Researcher: The target is glutaredoxin from Alteromonadales.

Target sequence: MDIMSEIEEHINNNAVIIFMKGTPEQPRCGFSATAVKALIACGETFSFIDILANPEIRAALPAYGDWPTFPQVWANGELIGGGDIVNELNQSGELKEIILEALKSAQIKNVLVDPAQIKQ

Starting minibinder: GMSIEERIEALIEELPEEAQEAIRAGLDIAELYLDDGFGAVMPEIMAPIQEAISGYSEAEQERIEDAVDEIFDLVARLLIERRAQ

Modelled complex:
Amino acid sequence: MDIMSEIEEHINNNAVIIFMKGTPEQPRCGFSATAVKALIACGETFSFIDILANPEIRAALPAYGDWPTFPQVWANGELIGGGDIVNELNQSGELKEIILEALKSAQIKNVLVDPAQIKQ
Amino acid sequence: GMSIEERIEALIEELPEEAQEAIRAGLDIAELYLDDGFGAVMPEIMAPIQEAISGYSEAEQERIEDAVDEIFDLVARLLIERRAQ
């Protein structure tokens, strides 16, 4: 699988995903720390990829998303923004609304495709 | 509060002079490629910056690169907002 298809798979198979320097437990830069803390504060499930541990994704994601830097937060297959935008959305309360809508959209897709996966 | 432009300038001014010059050249490149692959041109932007700071310790290079990421995150935000107007 080429790297662009791998990235697309991560983005489409996870309702909310952050590509960051480090991990949620040990972020490695200020903007990654701010962005992941904002996601944690929303209280909903999200996925992460540590781009320091994934150099091919680190090299390719800026071109894929047309966003030059990390972190990048993606929801429902769409780029929400980098660290500054995500921080602003968190401070306004809009981030939680975006995250809840992305999770709702993922649940709707699961119901339409496979009713046996209806759980929560 | 401080405008995005003022925030960018303040962050640049905190960095070593050699990095500032390379970063400002990168800003010109970012503006030229806004509609045509800003993310794709980022390695071309970063290479002169990395060269300019190559004489610093690995820890200082890492700190400067993180600050550069903050600068270009704000630049990307600024350019997208200008395009939407």
């Amino acid at each position: 699988m080429d790297i662009m298809s791998e990235i697309e798979e991560h983005i489409n198979n996870n309702a909310v995903i952050i590509f960051m320097k480090g991990t949620p437990e040990q972020p490695r830069c200020g903007f990654s720390a701010t962005a992941v803390k904002a996601l944690i504060a929303c209280g909903e499930t999200f996925s992460f990829i540590d781009i320091l541990a994934n150099p091919e994704i680190r090299a390719a994601l800026p071109a894929y998303g047309d966003w030059p830097t990390f972190p990048q937060v993606w929801a429902n297959g769409e780029l929400i923004g980098g660290g500054d935008i995500v921080n602003e959305l968190n401070q306004s309360g809009e981030l939680k609304e975006i995250i809840l809508e992305a999770l709702k959209s993922a649940q709707i897709k699961n119901v339409l495709v496979d009713p046996a996966q209806i759980k929560q | 509060g401080m405008s995005i432009e003022e925030r960018i300038e303040a962050l640049i001014e905190e960095l070593p002079e050699e990095a500032q010059e390379a970063i400002r050249a990168g800003l010109d490149i970012a503006e030229l490629y806004l509609d045509d692959g800003f993310g794709a041109v980022m390695p071309e932007i970063m290479a002169p910056i990395q060269e300019a700071i190559s004489g610093y310790s690995e820890a200082e290079q890492e700190r400067i690169e993180d600050a550069v990421d903050e600068i270009f995150d704000l630049v990307a935000r600024l350019l997208i907002e200008r395009r939407a107007q």

Modeller: All structures and binding outcomes here are computed predictions, with nothing measured in an experiment.

Researcher: What does A76G do? The binder's A76, on helix 4, rests against the target's W67 and P68.

Modeller: The variant ranks far lower than the starting design. Glycine only grazes W67, although the binder's E65 gains a salt bridge to target R58. In this setting, the alanine methyl probably supplies packing that nothing else replaces.

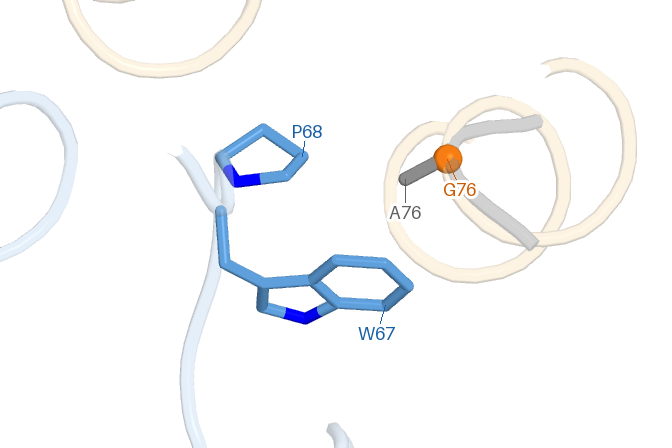
A76G beside target W67 and P68, with the old side chain in gray, the new one in orange and target residues in blue. Here and below, any dashes link polar atoms that lie close in one sampled model; the text counts only contacts that most of the models share.

Researcher: And D69S? On the same helix, the binder's D69 forms a salt bridge with target K21 and touches T69.

Modeller: The calculation strongly disfavors it, and the binder cannot be placed reliably on the target. Serine is shorter and uncharged, so losing the pairing with the lysine is a plausible cause.

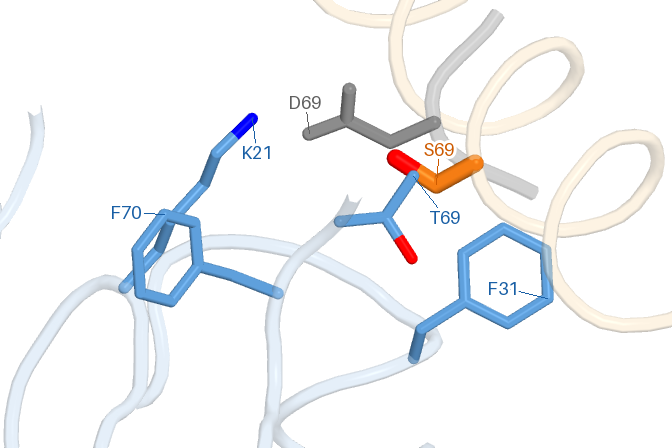
D69S with target K21, F31, T69 and F70.

Researcher: What about A76I, where the binder's alanine meets target W67 and P68?

Modeller: That is expected to be a much weaker binder, with no dependable bound structure. A branched isoleucine may be too bulky for the space beside those rings.

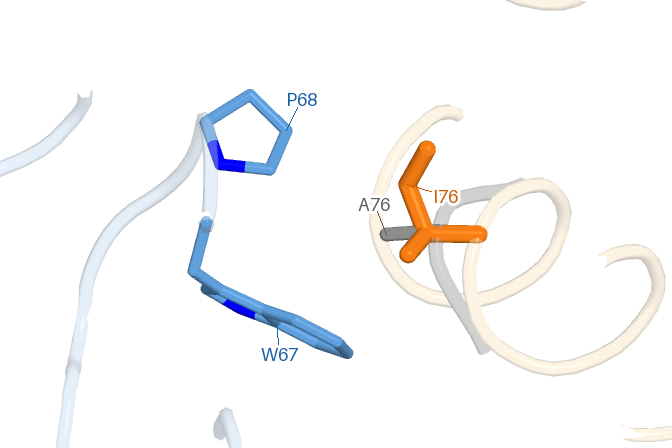
A76I next to target W67 and P68.

Researcher: Suppose E70I and R77Y go into helix 4 together. The binder's E70 lies against target F31, while its R77 forms salt bridges with D84 and E88 and contacts I85.

Modeller: The pair ranks far worse, and its position on the target is uncertain. Tyrosine cannot reproduce arginine's charge pairing, but this variant alone cannot tell us which change is responsible.

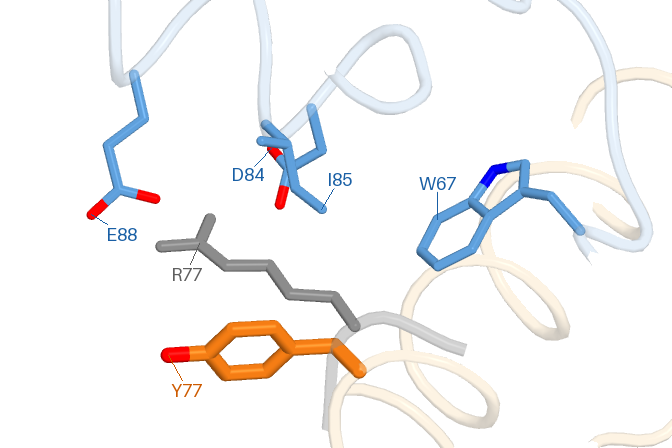
R77Y with target W67, D84, I85 and E88.

Researcher: How does E70Q fare, at that same contact with target F31?

Modeller: It ranks higher than the start and becomes the current lead. Glutamine keeps the F31 contact. The binder's D66 trades its salt bridge with target K21 for a hydrogen bond to the backbone of G30, and binder D69 stops touching target T69. A neutral amide of similar size probably sits more comfortably against the nonpolar ring than a carboxylate does.

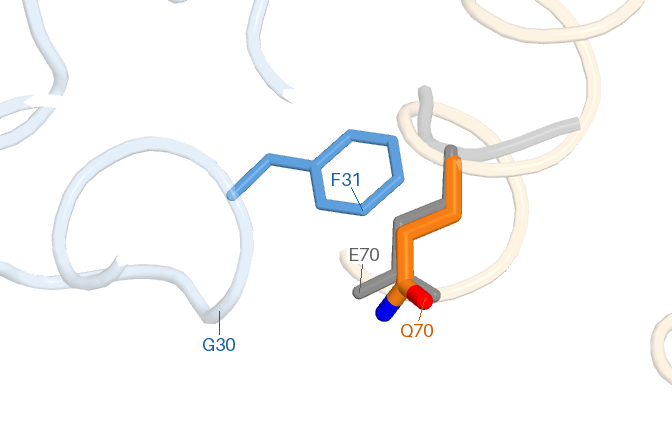
E70Q beside target G30 and F31.

Researcher: With Q70 in place, what does D73E do? The binder's D73, on helix 4, touches target F31 and G82, and hydrogen bonds to W67 and the backbone of G83 and D84.

Modeller: It ranks far below the current lead. Glutamate still reaches that backbone, now including I85, and lies against W67, G82 and D84. Binder D69 also regains target T69. However, the F31 contact and the hydrogen bond to W67 disappear, and binder L74 leaves target D84. Backbone NH groups at the start of a helix suit a carboxylate, but the longer side chain seems to reach them at the expense of the surrounding fit.

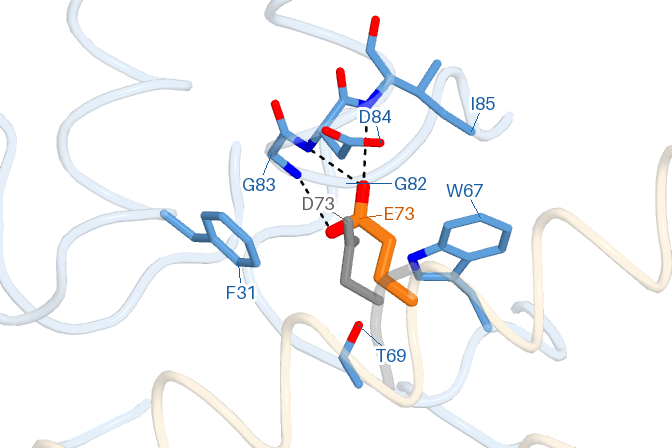
D73E among target F31, W67, T69, G82, G83, D84 and I85.

Researcher: What about D36A with F38Y? The binder's D36 is in a loop, close to the like charge of target D66. Its F38, on helix 3, makes a backbone hydrogen bond to that aspartate and leans on P68.

Modeller: The ranking is about level, so neither change is kept. Alanine has little contact with target D66, and tyrosine preserves what phenylalanine did. The extra hydroxyl seems tolerated, and removing the charge brings no evident gain in this combination.

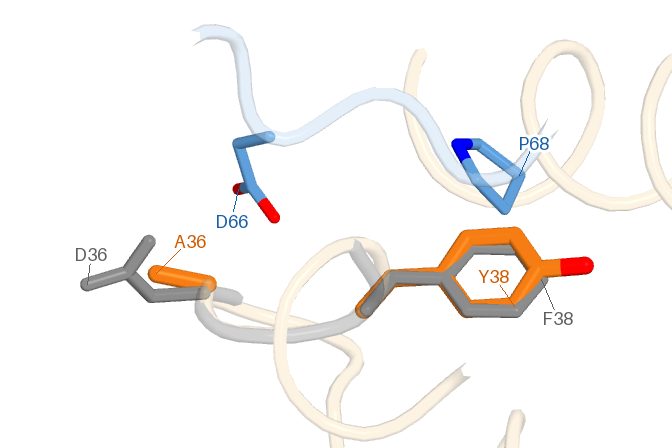
F38Y and D36A near target D66 and P68.

Researcher: And D73P, replacing the binder aspartate that bonds to target W67 and the G83 and D84 backbone?

Modeller: This variant is heavily disfavored by the calculation and has no convincing placement. Proline removes the carboxylate and tends to kink a helix, and either effect could disrupt the interface.

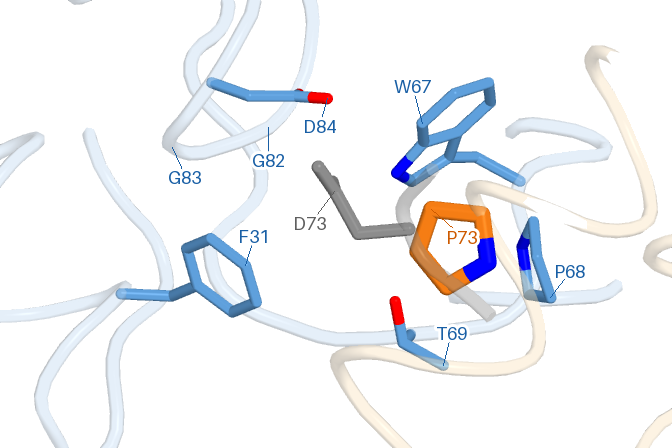
D73P with target F31, W67, P68, T69, G82, G83 and D84.

Researcher: What happens with F38Q? The binder's ring there covers target P68, and its backbone bonds to target D66.

Modeller: We get a design that is expected to be a weaker binder than the current lead. The backbone hydrogen bond survives, but the P68 contact is lost. That suggests the proline is better matched by a hydrophobic side chain than by a polar amide.

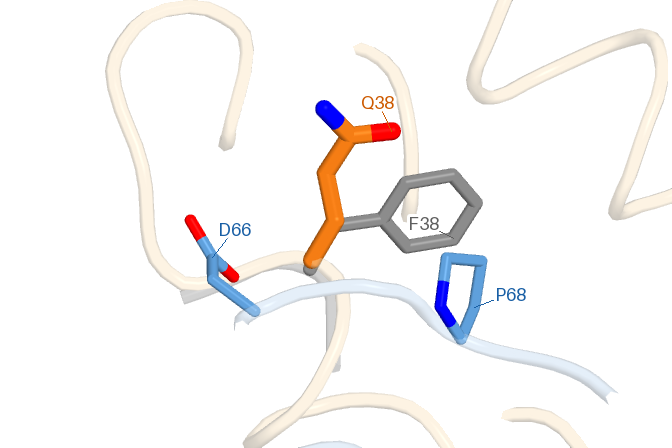
F38Q beside target D66 and P68.

Researcher: How about F38Y with A76L? Both original binder residues touch target P68, with F38 also bonding to target D66 and A76 meeting W67.

Modeller: Together they rank much lower, without a trustworthy bound arrangement. Crowding at position 76 would fit the isoleucine result and the earlier tolerance of tyrosine, though leucine is not tested alone.

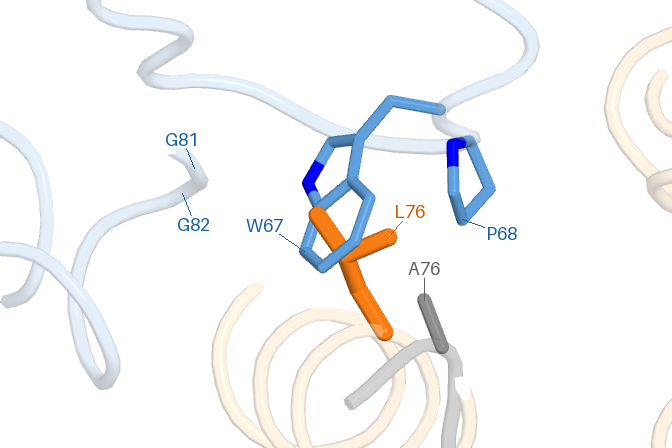
A76L, overlaid on the earlier design's pose, with target W67, P68, G81 and G82.

Researcher: Consider F38E with D66W. The binder's F38 contacts target D66 and P68. The binder's own D66, on helix 4, touches target C29 and hydrogen bonds to the G30 backbone.

Modeller: Predicted binding is far weaker, and the docking is unreliable. Glutamate would put negative charge near the target's D66, while tryptophan would replace a small hydrogen bond acceptor with a large ring. Either or both could be costly.

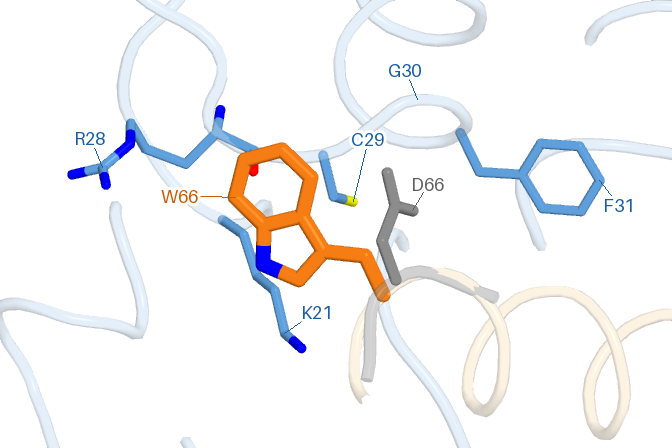
D66W, overlaid on the earlier design's pose, with target K21, R28, C29, G30 and F31.

Researcher: What does R77Y do by itself, where the binder's arginine pairs with target D84 and E88 and touches I85?

Modeller: It ranks far worse than the current lead, and no clear binding mode emerges. This isolates the change, and suggests that the acidic patch needs a long, positively charged partner.

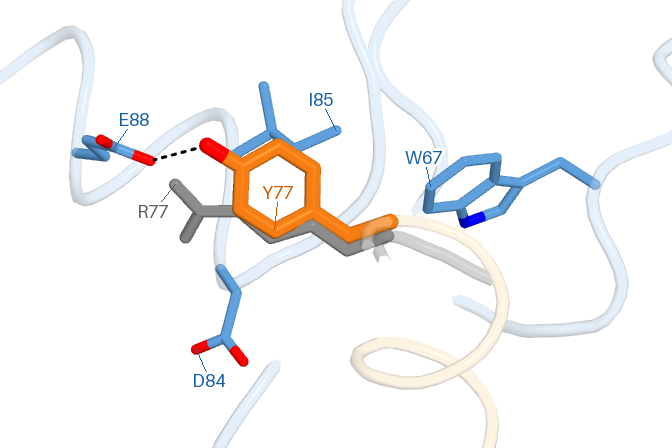
R77Y near target W67, D84, I85 and E88.

Researcher: And E65Q with D69E, both on helix 4? The binder's E65 just brushes target R58, and its D69 pairs with K21.

Modeller: The calculation disfavors these by a wide margin. Q65 has no stable target contact, while E69 keeps the K21 salt bridge. Binder D66 also pairs with K21 but loses its bond to target G30. Binder D73 gains a hydrogen bond to target T69, and binder E62 loses its salt bridge with target R28. Keeping the charge at 69 is evidently not enough here. The rearrangement may explain the drop, but neither change is isolated.

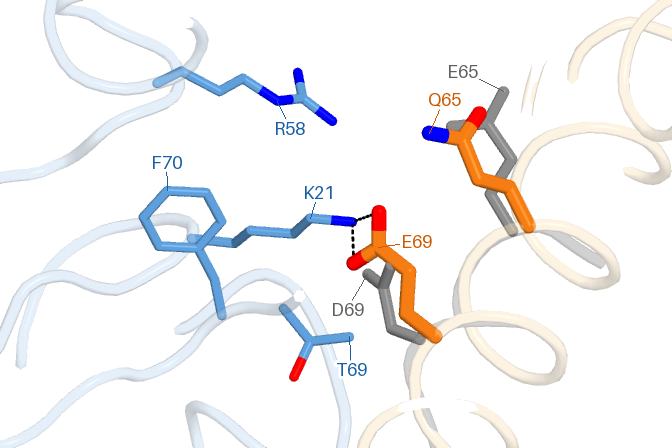
D69E and E65Q with target K21, R58, T69 and F70.

Researcher: What about D69P with R77Y? Those binder positions hold the salt bridges to target K21 and to D84 and E88, respectively.

Modeller: The variant ranks much lower and lacks a credible bound structure. R77Y alone already does that, so we learn little about the proline, although it removes a charge and could distort helix 4.

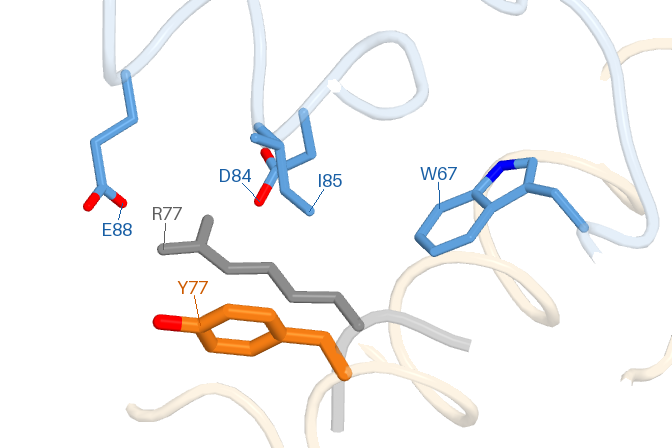
R77Y, overlaid on the earlier design's pose, with target W67, D84, I85 and E88.

Researcher: Suppose F38Y accompanies D69Q. The binder's F38 meets target D66 and P68, and its D69 pairs with target K21.

Modeller: This is expected to be a far weaker binder, and where it would sit is unclear. Glutamine cannot form the salt bridge, which echoes the serine result, but its effect is not separated from the tyrosine's.

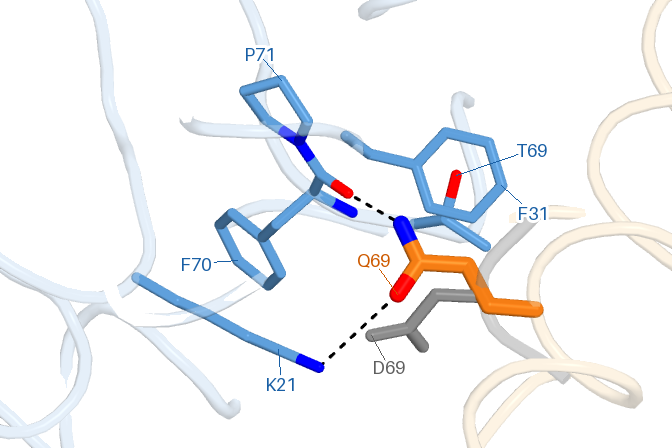
D69Q with target K21, F31, T69, F70 and P71.

Researcher: How does F38L with A76G fare? The binder's F38 bonds to target D66 and covers P68, while its A76 rests on W67 and P68.

Modeller: The calculation favors this variant, and it becomes the current lead, keeping Q70. Leucine preserves the backbone bond and the P68 contact, while glycine only skims W67 and P68. The binder's F72 now settles against target P68 and T69. Binder D69 gains a hydrogen bond to target T69, and binder D73 loses its bond to W67.

The smaller side chains may let the helices shift so that F72 supplies the packing. A76G alone ranks far lower in the starting design, so its effect seems to depend on context. F38L is never tested alone, and Q70 could also matter.

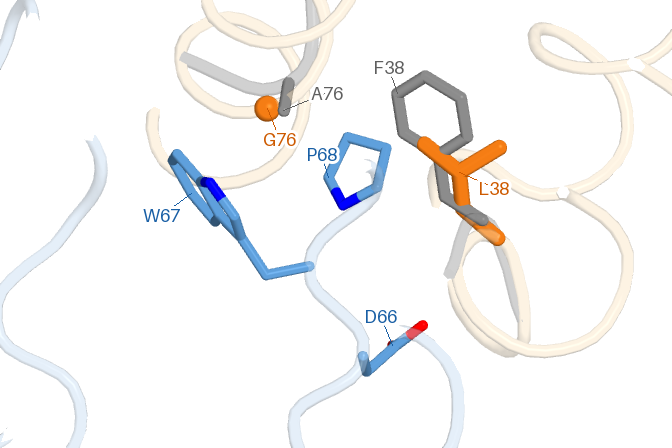
F38L and A76G beside target D66, W67 and P68.

Researcher: On that design, what do D36G and Q50A do? The binder's D36 still lies near the like charge of target D66, and its Q50, on helix 3, has no lasting target contact.

Modeller: The ranking is essentially unchanged, and the current lead stays. G36 hardly meets target D66, and A50 makes no steady contact either. As with D36A, removing the charge shows no clear benefit, so that repulsion is probably minor.

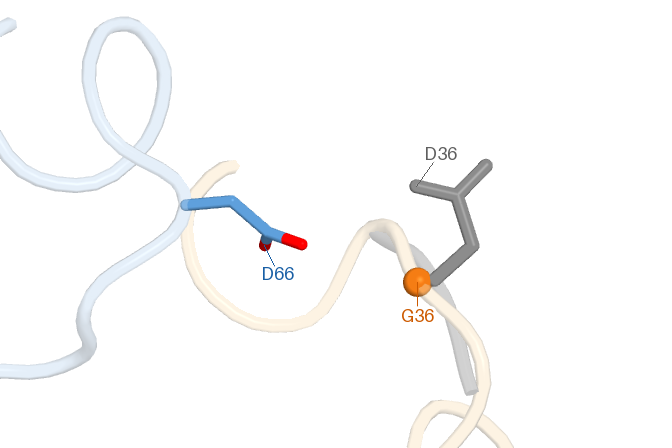
D36G near target D66.

Researcher: Which design is best overall?

Modeller: The one carrying F38L, E70Q and A76G. It ranks far higher than the start, and its interface is predicted with confidence.

Final sequence: GMSIEERIEALIEELPEEAQEAIRAGLDIAELYLDDGLGAVMPEIMAPIQEAISGYSEAEQERIEDAVDQIFDLVGRLLIERRAQ

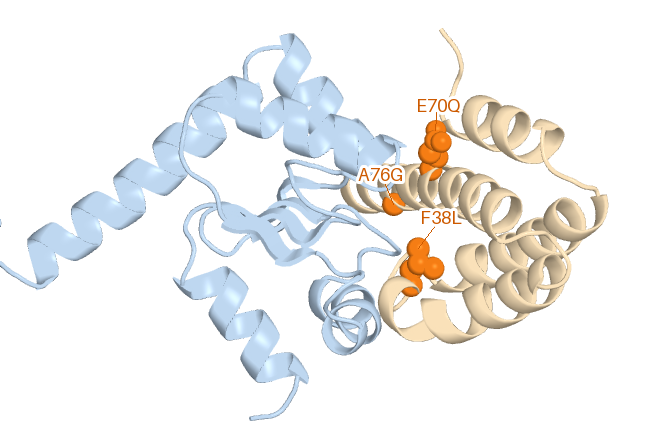
The final complex, with the target in pale blue, the binder in pale orange and side chains that differ from the start as orange spheres.

Researcher: What does this target want from a binder?

Modeller: The predictions favor a helix with well-placed charges. On the binder, that means aspartate at 69 for target K21, aspartate at 73 for the G83 and D84 backbone, and arginine at 77 for D84 and E88. Neutral glutamine is preferred to glutamate at 70, against target F31. In the final model, binder R7, E62 and R83 add salt bridges to target D84, R28 and D66, respectively, though none is varied.

Around target W67 and P68, the predictions favor closely fitted hydrophobic side chains, supplied by binder L38, M42, F72 and I80, while the binder's backbone at 37 to 39 bonds to target D66. Position 76 does best when small, with glycine favored only alongside L38 and Q70. The calculations argue against bulk at 76, glutamine at 38, a longer acid or proline at 73, and giving up the charge at 69 or 77.